Heavy- and Light-Chain Mutations at an Antibody Interface with FliL

The surface covered by the binder is mostly helical, with a strand edge and two loops at its margins. It belongs to the flagellar protein FliL of Paenibacillus larvae, a protein associated with the flagellar motor. The binder is an antibody Fv, a paired heavy-chain and light-chain variable domain. All structures and outcomes below are computed, not measured: they are what a structure prediction model expects, and real binding may differ.

Target, FliL: MVKDVTTNLASPGTFVKVSFAFEMDSKKAKADLENLLDSRVKGTIIRTLSDMTAEQVQGSKGQDNLTKTLEKLINDQIKEGKVRQVSITDIVVQ

Starting design, heavy-chain then light-chain: VH: EVQLQQPGPVLVKPGASVRMSCKASGYTSTYDRFNWVKQSHGKSLEWIGIIVPALGTIKYNQKFKGKATLTVDTSSSTAYMELNSLTSEDSAVYYCTRENGYSKDGEYKTYWGQGTSVTVSS VL: DVVLTQTPLSLPVNIGDQASISCKSTKSEFEQIDDIFIDWYLQKPGQSPQLLIYLNSERASGVPDRFSGSGSGTDFTLKISRVEAEDLGVYYCFQEIGPRTFGSGTKLEIK

Backbone model:
Amino acid sequence: MVKDVTTNLASPGTFVKVSFAFEMDSKKAKADLENLLDSRVKGTIIRTLSDMTAEQVQGSKGQDNLTKTLEKLINDQIKEGKVRQVSITDIVVQ
Amino acid sequence: EVQLQQPGPVLVKPGASVRMSCKASGYTSTYDRFNWVKQSHGKSLEWIGIIVPALGTIKYNQKFKGKATLTVDTSSSTAYMELNSLTSEDSAVYYCTRENGYSKDGEYKTYWGQGTSVTVSS
Amino acid sequence: DVVLTQTPLSLPVNIGDQASISCKSTKSEFEQIDDIFIDWYLQKPGQSPQLLIYLNSERASGVPDRFSGSGSGTDFTLKISRVEAEDLGVYYCFQEIGPRTFGSGTKLEIK
Repeated sequence: MVKDVTTNLASPGTFVKVSFAFEMDSKKAKADLENLLDSRVKGTIIRTLSDMTAEQVQGSKGQDNLTKTLEKLINDQIKEGKVRQVSITDIVVQ
Repeated sequence: EVQLQQPGPVLVKPGASVRMSCKASGYTSTYDRFNWVKQSHGKSLEWIGIIVPALGTIKYNQKFKGKATLTVDTSSSTAYMELNSLTSEDSAVYYCTRENGYSKDGEYKTYWGQGTSVTVSS
Repeated sequence: DVVLTQTPLSLPVNIGDQASISCKSTKSEFEQIDDIFIDWYLQKPGQSPQLLIYLNSERASGVPDRFSGSGSGTDFTLKISRVEAEDLGVYYCFQEIGPRTFGSGTKLEIK
């Protein structure tokens, strides 16, 4: 499952367009994620990105922290099963 | 139920520093995200900054850069803010807040401490 | 930079009136925002702020359905369909995306 987000970063005048792939552990976990309000999933991603700098989102450590944080925050919302892995499939910082 | 405990009122002299705590209790969370907010008497809320250990981020409102220093002890779920070089303009109530994100029931959880009143008097 | 402008600054009402509070976000030329999310807080006299609305329109737990939030882009509104005495206080909008910023506040008070 893939989600695209465009939002501001912590630095004024910087923003990012990022694509995430969510690997689910089951068909039920995928259905739970799809049934969440899009605003809640987008809101989780956007709030997390808006607390990061351009340097963090472009570095491997920052990206690892981002995907681990999103795994945790989205799994807090899944009723059955879980997101097994969150991956960045595309990222453009401007 | 989460409670954020902040110390009671403090009276300090100009030029001094003050360090205040914000201890979260009653809920364990794997995501610590603490904001600090200033409110001078009779005035609006001002966001001071946020500390997010999971992201390695400390972010300040530019107005408070150099004035406020944020730290966190994740093992005790306690956030700290230090204000330096105090002047009468720093007299205010200082709130901490904690955001826990969305629950499985779809509720967004945000918690506020009761505030610490800081009075700087000459 | 980004400022949240609330109107009105003071909103005198009678109990039972409808109330409407506006929150406008100024764009900077360097911000491109796909979605803006506004939270609304109420601060009653002598209390810490309490969350009323998050994600522009979602009511926080325990908040009566007479409170509603709406808006998109840079323009957001909080409405109270029938004001009650416990609704009096100062209302703040808050933007988490980009610079974290509170609005200037709107005092809801009895005429």

Numbering is sequential along each chain. Binder residues are given with their chain; the others belong to the target. The covered surface is rich in positive charge (R40, K42, R47, K72), with acidic D51 and D76 nearby and nonpolar patches around I46, M52 and L73. In the starting design, heavy-chain Y31 and L55 lay against the helix carrying T69, heavy-chain R33 and light-chain R100 formed salt bridges with D51, and light-chain D39 and E96 did so with R47. Light-chain D35 paired with K42. Each design below was compared with the parent sequence, the leading design at that point.

1. The first design carried heavy-chain R33S, in CDR-H1, and its predicted binding was improved. The arginine had formed a salt bridge with D51; the serine touched nothing steadily. Heavy-chain K59 formed a salt bridge with D51 instead, which may have offset the loss, although the contacts do not fully explain a gain. S33 was carried forward into the parent sequence.

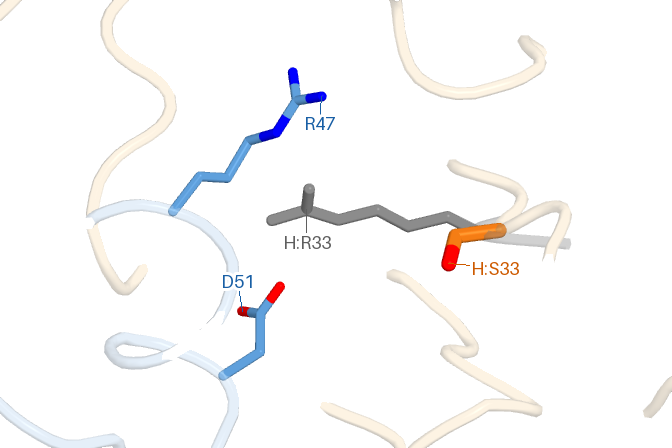
Heavy-chain R33S near target residues R47 and D51, with the old side chain gray, the new one orange and the target's residues blue. Dashes in these pictures mark polar contacts in a single prediction; only those that persist from model to model count as bonds in the text.

2. Heavy-chain Y31I, also in CDR-H1, came out behind in the prediction. The tyrosine had rested on T69 and K72, whereas the isoleucine touched T69 and L73. Further away, the salt bridge between heavy-chain K59 and D51 disappeared, and its loss is a plausible reason for the decline. The parent sequence kept Y31.

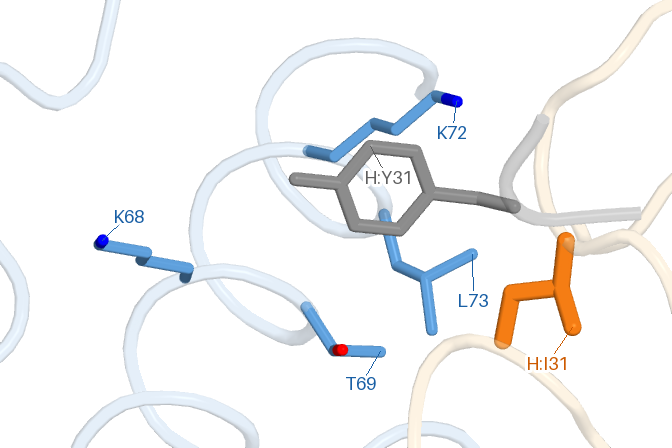
Heavy-chain Y31I beside target residues K68, T69, K72 and L73.

3. With light-chain R100K, in CDR-L3, computed binding went down. Both side chains are positively charged, and the lysine kept the salt bridge with D51. The losses were elsewhere: heavy-chain K59 no longer paired with D51, nor heavy-chain E99 with R47. Those two missing salt bridges may account for the result better than the new side chain does. R100 was retained.

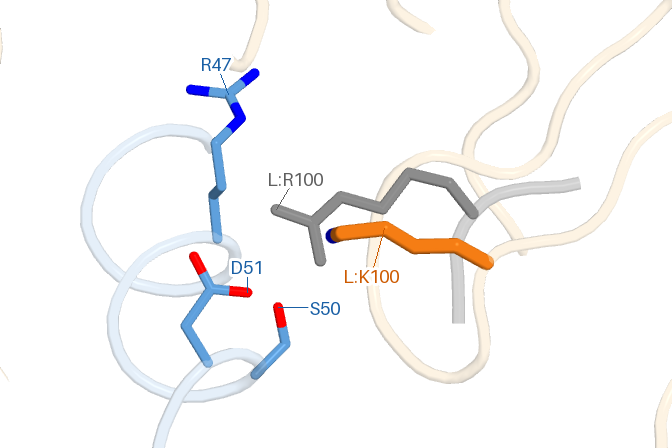
Light-chain R100K near target residues R47, S50 and D51.

4. Heavy-chain K104N was combined with light-chain D34Y and R100Y, and the design was predicted to impair binding severely. In the parent sequence, the K104 side chain had bonded to the backbone of N75 and I78, D34 had paired with K42, and R100 with D51. The model found no placement of the variant it could trust, so new contacts cannot be described. All three mutations removed a charged side chain, and losing the salt bridges to K42 and D51 probably contributed. The parent sequence stood.

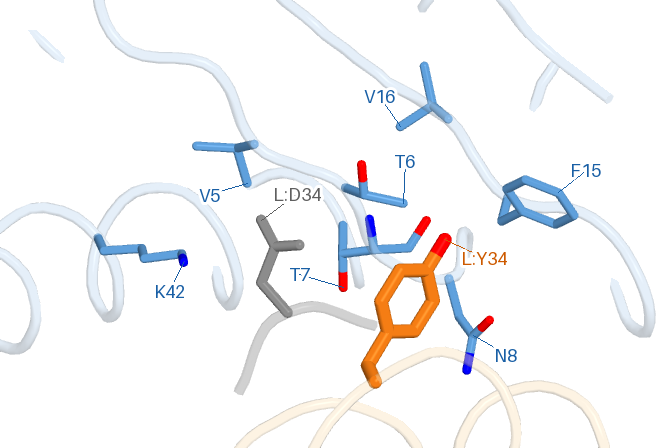
Light-chain D34Y, laid onto the earlier design's pose, with target residues V5, T6, T7, N8, F15, V16 and K42.

5. Three heavy-chain mutations, S29D, Y31R and L55D, made up this design, which was predicted to diminish binding by a large margin. The antibody was placed differently on the target. L55 had nestled against T48, D51 and M52; D55 instead formed a hydrogen bond with S11. R31 only skimmed the target's E55, and D29 made no steady contact. Charged side chains in place of a nonpolar and an aromatic one probably suited the original site poorly, but the three effects cannot be separated. None was carried forward.

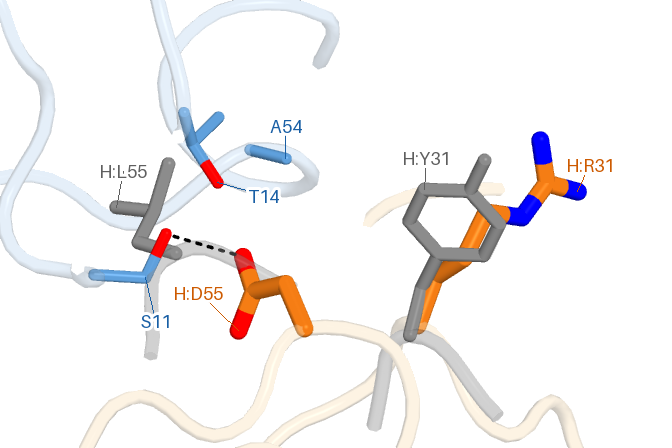
Heavy-chain L55D and Y31R, with the old binder laid onto the new pose, near target residues S11, T14 and A54.

6. The light-chain mutations I33H, D34V and G98S together gave reduced predicted binding. H33 moved from T7 and N8 to F15. V34 lay against T7 and N8, but could not replace the salt bridge D34 had made with K42, a likely part of the cost. S98 kept the backbone hydrogen bond to S50 and added one to N8, so new contacts at that position did not rescue the design. The parent sequence was unchanged.

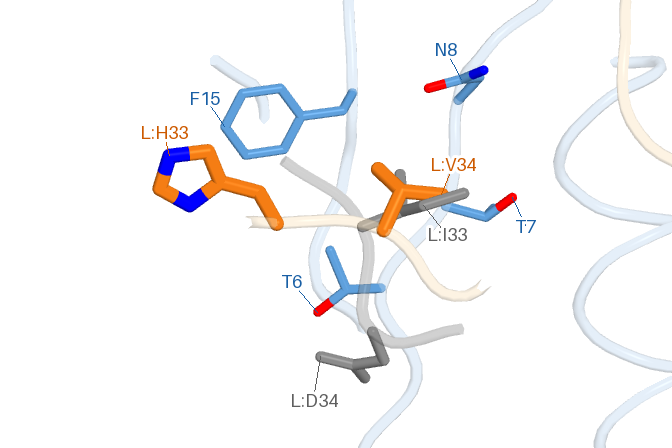
Light-chain D34V and I33H, with the old binder laid onto the new pose, near target residues T6, T7, N8 and F15.

7. A design with heavy-chain Y102D and light-chain I33L and E96H fell behind its parent in the prediction. Y102 had covered R40 and Q77, while D102 came only marginally near D76. L33 reproduced the contacts of I33. H96 still touched R47 but lost the salt bridge to it, and replacing that negative charge may have weakened the match to this basic residue. The share of each mutation is unknown, and none was kept.

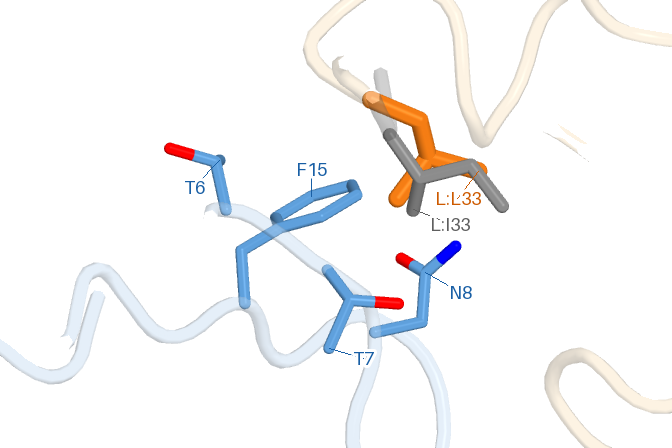
Light-chain I33L beside target residues T6, T7, N8 and F15.

8. Heavy-chain E99W, N100Y and S103N, all in CDR-H3, were tested together, and computed binding declined. W99 lay on T44 and R47 but gave up the salt bridge of E99 with R47. Y100 made no steady contact, and N103 stayed as peripheral as S103 had been. The whole pose shifted, and heavy-chain K59 lost its salt bridge with D51, a plausible source of the drop. The parent sequence remained in place.

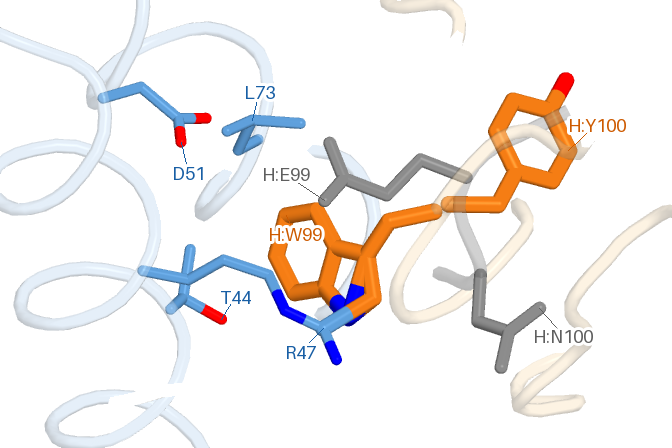
Heavy-chain E99W and N100Y near target residues T44, R47, D51 and L73.

9. Light-chain F37Q and G98N were paired in this design, and the prediction placed it below the parent sequence. F37 had sat on G43; Q37 had no steady partner. N98 gained contacts with N8 and S50, including a side-chain hydrogen bond to the backbone of N8. Exchanging a nonpolar ring for a polar chain probably cost contact at position 37, though G98N was not tested alone. Both positions reverted.

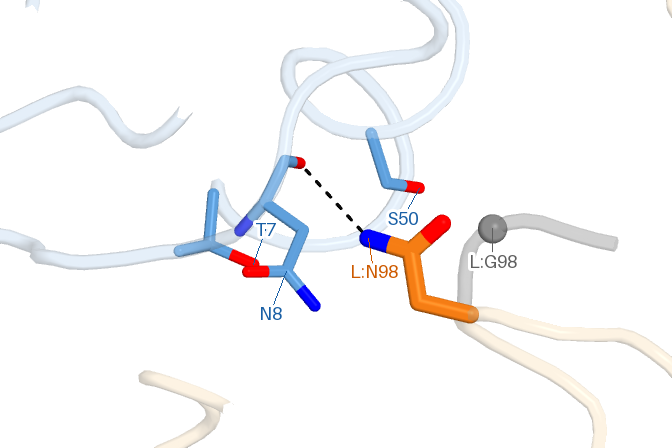
Light-chain G98N near target residues T7, N8 and S50.

10. Heavy-chain L55R was joined by light-chain I97L and R100K, and predicted binding was sharply reduced. Again there was no placement reliable enough to interpret. In the parent sequence, L55 had covered T48, D51 and M52, and I97 had covered I46 and R47. Since R100K alone had been less damaging, much of the loss probably lay with the other two mutations or the combination; a charged arginine in the nonpolar setting of L55 is a reasonable suspect. The parent sequence was retained.

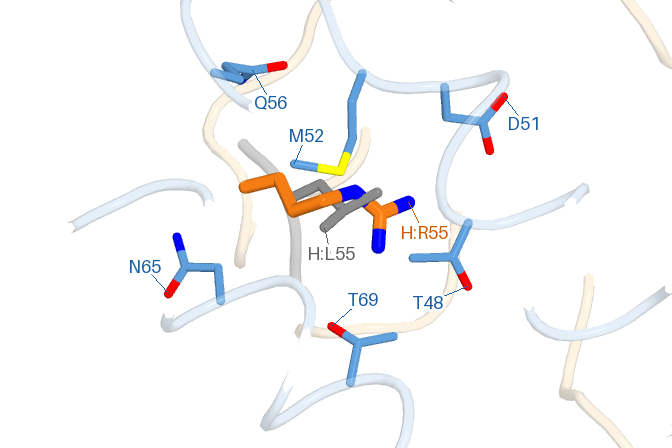
Heavy-chain L55R near target residues T48, D51, M52, Q56, N65 and T69.

11. Heavy-chain E99Y and Y102F were combined with light-chain D35G, and predicted binding was essentially unchanged. F102 kept the contacts of Y102 with R40 and Q77, as might be expected when the aromatic ring is preserved. Y99 and G35 lost salt bridges with R47 and K42, while heavy-chain Y108 and light-chain F37 gained contact with R47. Neither lost salt bridge therefore appeared indispensable, although compensating effects could be hidden. With no advantage, the design was not carried forward.

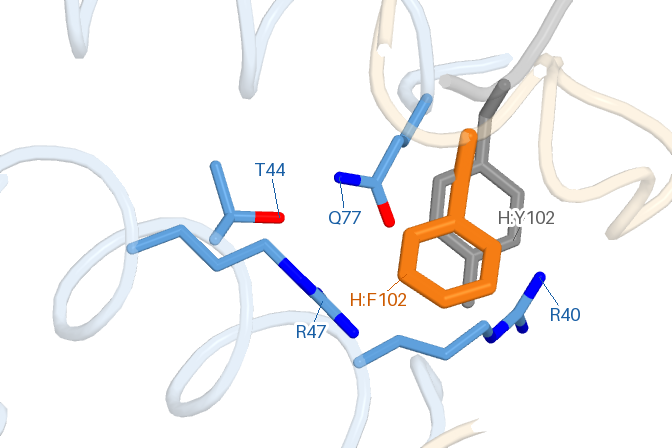
Heavy-chain Y102F beside target residues R40, T44, R47 and Q77.

12. The heavy-chain pair A54E and Y102M was predicted to impair binding strongly. Locally, little changed: E54 grazed N65 and T69 as A54 had, and M102 still lay on R40 and Q77. The contacts at these sites therefore do not explain the size of the drop. The loss of the aromatic ring at position 102 may have mattered, as may the broken salt bridge between heavy-chain K59 and D51. Neither mutation was adopted.

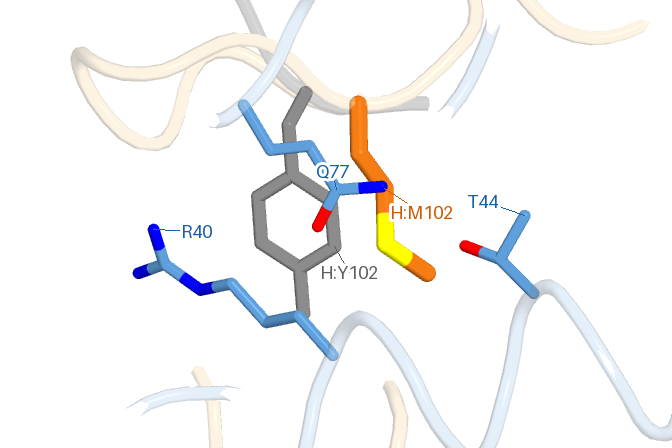
Heavy-chain Y102M beside target residues R40, T44 and Q77.

13. Heavy-chain Y31D and L55M together left computed binding far below that of the parent sequence. D31 lost the contacts with T69 and K72. M55 kept its place on M52 and the backbone hydrogen bond to Q56, and reached N65 and T69, but left T48 and D51. The small, charged aspartate could not replace the broad contact of tyrosine, a likely contributor, though the pair does not isolate it. The parent sequence kept Y31 and L55.

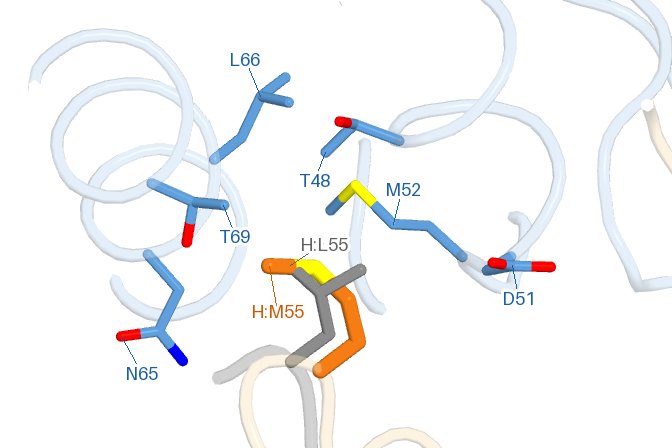
Heavy-chain L55M near target residues T48, D51, M52, N65, L66 and T69.

14. Heavy-chain T57V, a single mutation in CDR-H2, was predicted to diminish binding. The threonine side chain had formed a hydrogen bond to the backbone of D51. Valine, which has no polar group to do so, lay against D51 and M52 instead. Heavy-chain K59 also lost its bond to the backbone of S50. In this parent sequence, the added nonpolar contact apparently did not repay the lost polar ones, and T57 stayed.

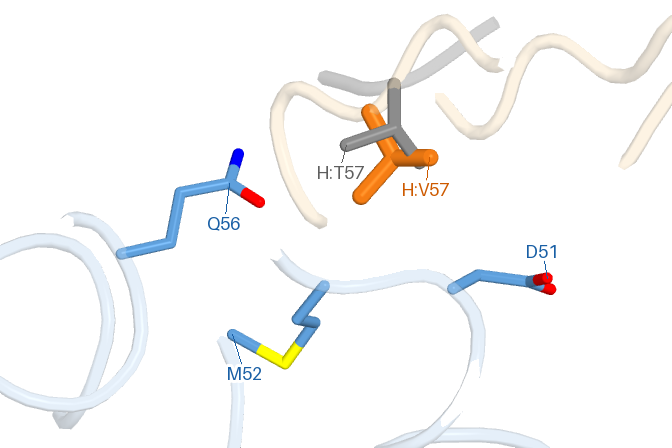
Heavy-chain T57V, from the single-mutation design, near target residues D51, M52 and Q56.

15. Heavy-chain S33R and T57V were combined with light-chain R100K, and this design came out ahead in the prediction. R33 restored the original residue and its salt bridge with D51, and also touched R47. V57 lay on D51 and M52, and K100 kept its own salt bridge with D51. T57V and R100K had each lowered predicted binding when S33 was present, so their value seemed to depend on context, perhaps on the positive charge at position 33. All three mutations entered the parent sequence.

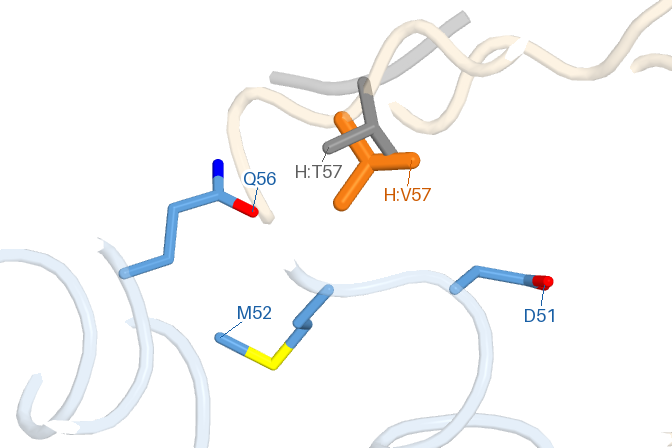
Heavy-chain T57V, from the design with S33R and light-chain R100K, near target residues D51, M52 and Q56.

16. Heavy-chain Y31I returned, now with light-chain D35I, and the pair was predicted to boost binding. I31 touched T69, K72 and L73, keeping the K72 contact it had missed before. I35 gave up the salt bridge with K42 but rested on K42 and S39. Heavy-chain K104 also gained contact with Q77 and I78. Added nonpolar contact may have outweighed the lost charge pairing, but the two mutations were not separated. Both were carried forward.

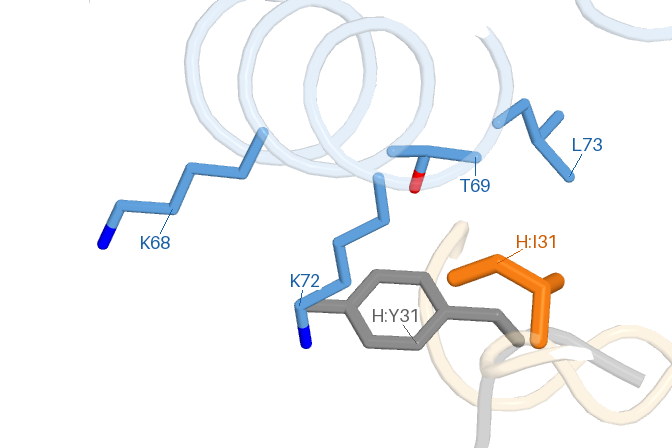
Heavy-chain Y31I, from the design with light-chain D35I, beside target residues K68, T69, K72 and L73.

17. Heavy-chain L55F and Y102I were introduced together, and predicted binding was greatly reduced. F55 kept the contacts of L55 and added N65 and L66, while I102 still lay on R40 and Q77. Nearby, however, heavy-chain R33 lost its hydrogen bond to the backbone of R47, and I50 lost contact with D51. The bulk of phenylalanine may have disturbed these neighbors. Neither mutation was kept.

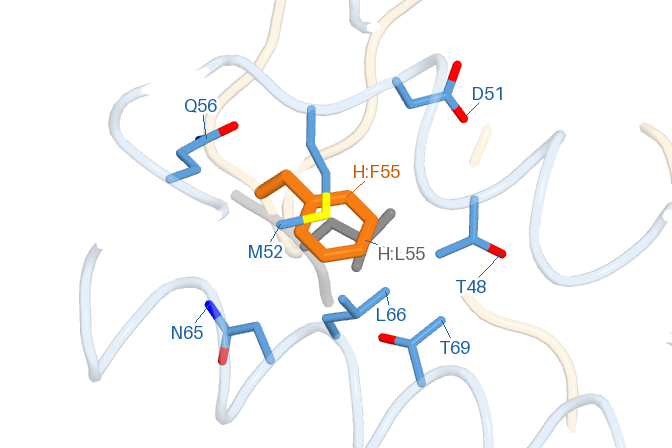
Heavy-chain L55F near target residues T48, D51, M52, Q56, N65, L66 and T69.

The leading design was thus the one from paragraph 16. It differed from the starting design by heavy-chain Y31I and T57V and light-chain D35I and R100K, and its predicted binding was far better.

Final design, heavy-chain then light-chain: VH: EVQLQQPGPVLVKPGASVRMSCKASGYTSTIDRFNWVKQSHGKSLEWIGIIVPALGVIKYNQKFKGKATLTVDTSSSTAYMELNSLTSEDSAVYYCTRENGYSKDGEYKTYWGQGTSVTVSS VL: DVVLTQTPLSLPVNIGDQASISCKSTKSEFEQIDIIFIDWYLQKPGQSPQLLIYLNSERASGVPDRFSGSGSGTDFTLKISRVEAEDLGVYYCFQEIGPKTFGSGTKLEIK

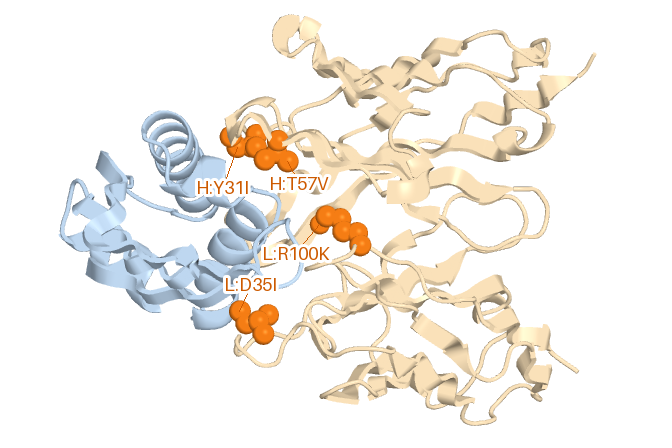
The whole final complex, with the target pale blue, the binder pale orange and the side chains that differ from the start as orange spheres.

Taken together, the predictions favored a binder that surrounds D51 with positive charge while covering the neighboring helix with nonpolar side chains. In the final model, heavy-chain R33 and K59 and light-chain K100 all formed salt bridges with D51. The K59 contact deserves protection, since designs that lost it never came out ahead. Position 33 was less clear-cut, because serine also helped in the starting design.

Heavy-chain position 55 favored leucine: aspartate, arginine, methionine and phenylalanine all appeared in much weaker designs, though always with other mutations. Position 31 favored a sizeable uncharged side chain, tyrosine or isoleucine depending on context, and valine at position 57 was likewise favorable only in the right surroundings. At position 102, an aromatic ring over R40 and Q77 seemed the safest choice; aspartate, methionine and isoleucine accompanied losses, again never alone.

On the light-chain side, the predictions favored keeping F37 and I97 as nonpolar contacts and E96 as the partner of R47. Position 35 tolerated loss of its charge and accepted isoleucine. The changes most worth avoiding were charged residues at heavy-chain positions 31 and 55, and the combined removal of heavy-chain K104 and light-chain D34 and R100. Because many mutations were tested together, these preferences are best treated as hypotheses for single-mutation tests.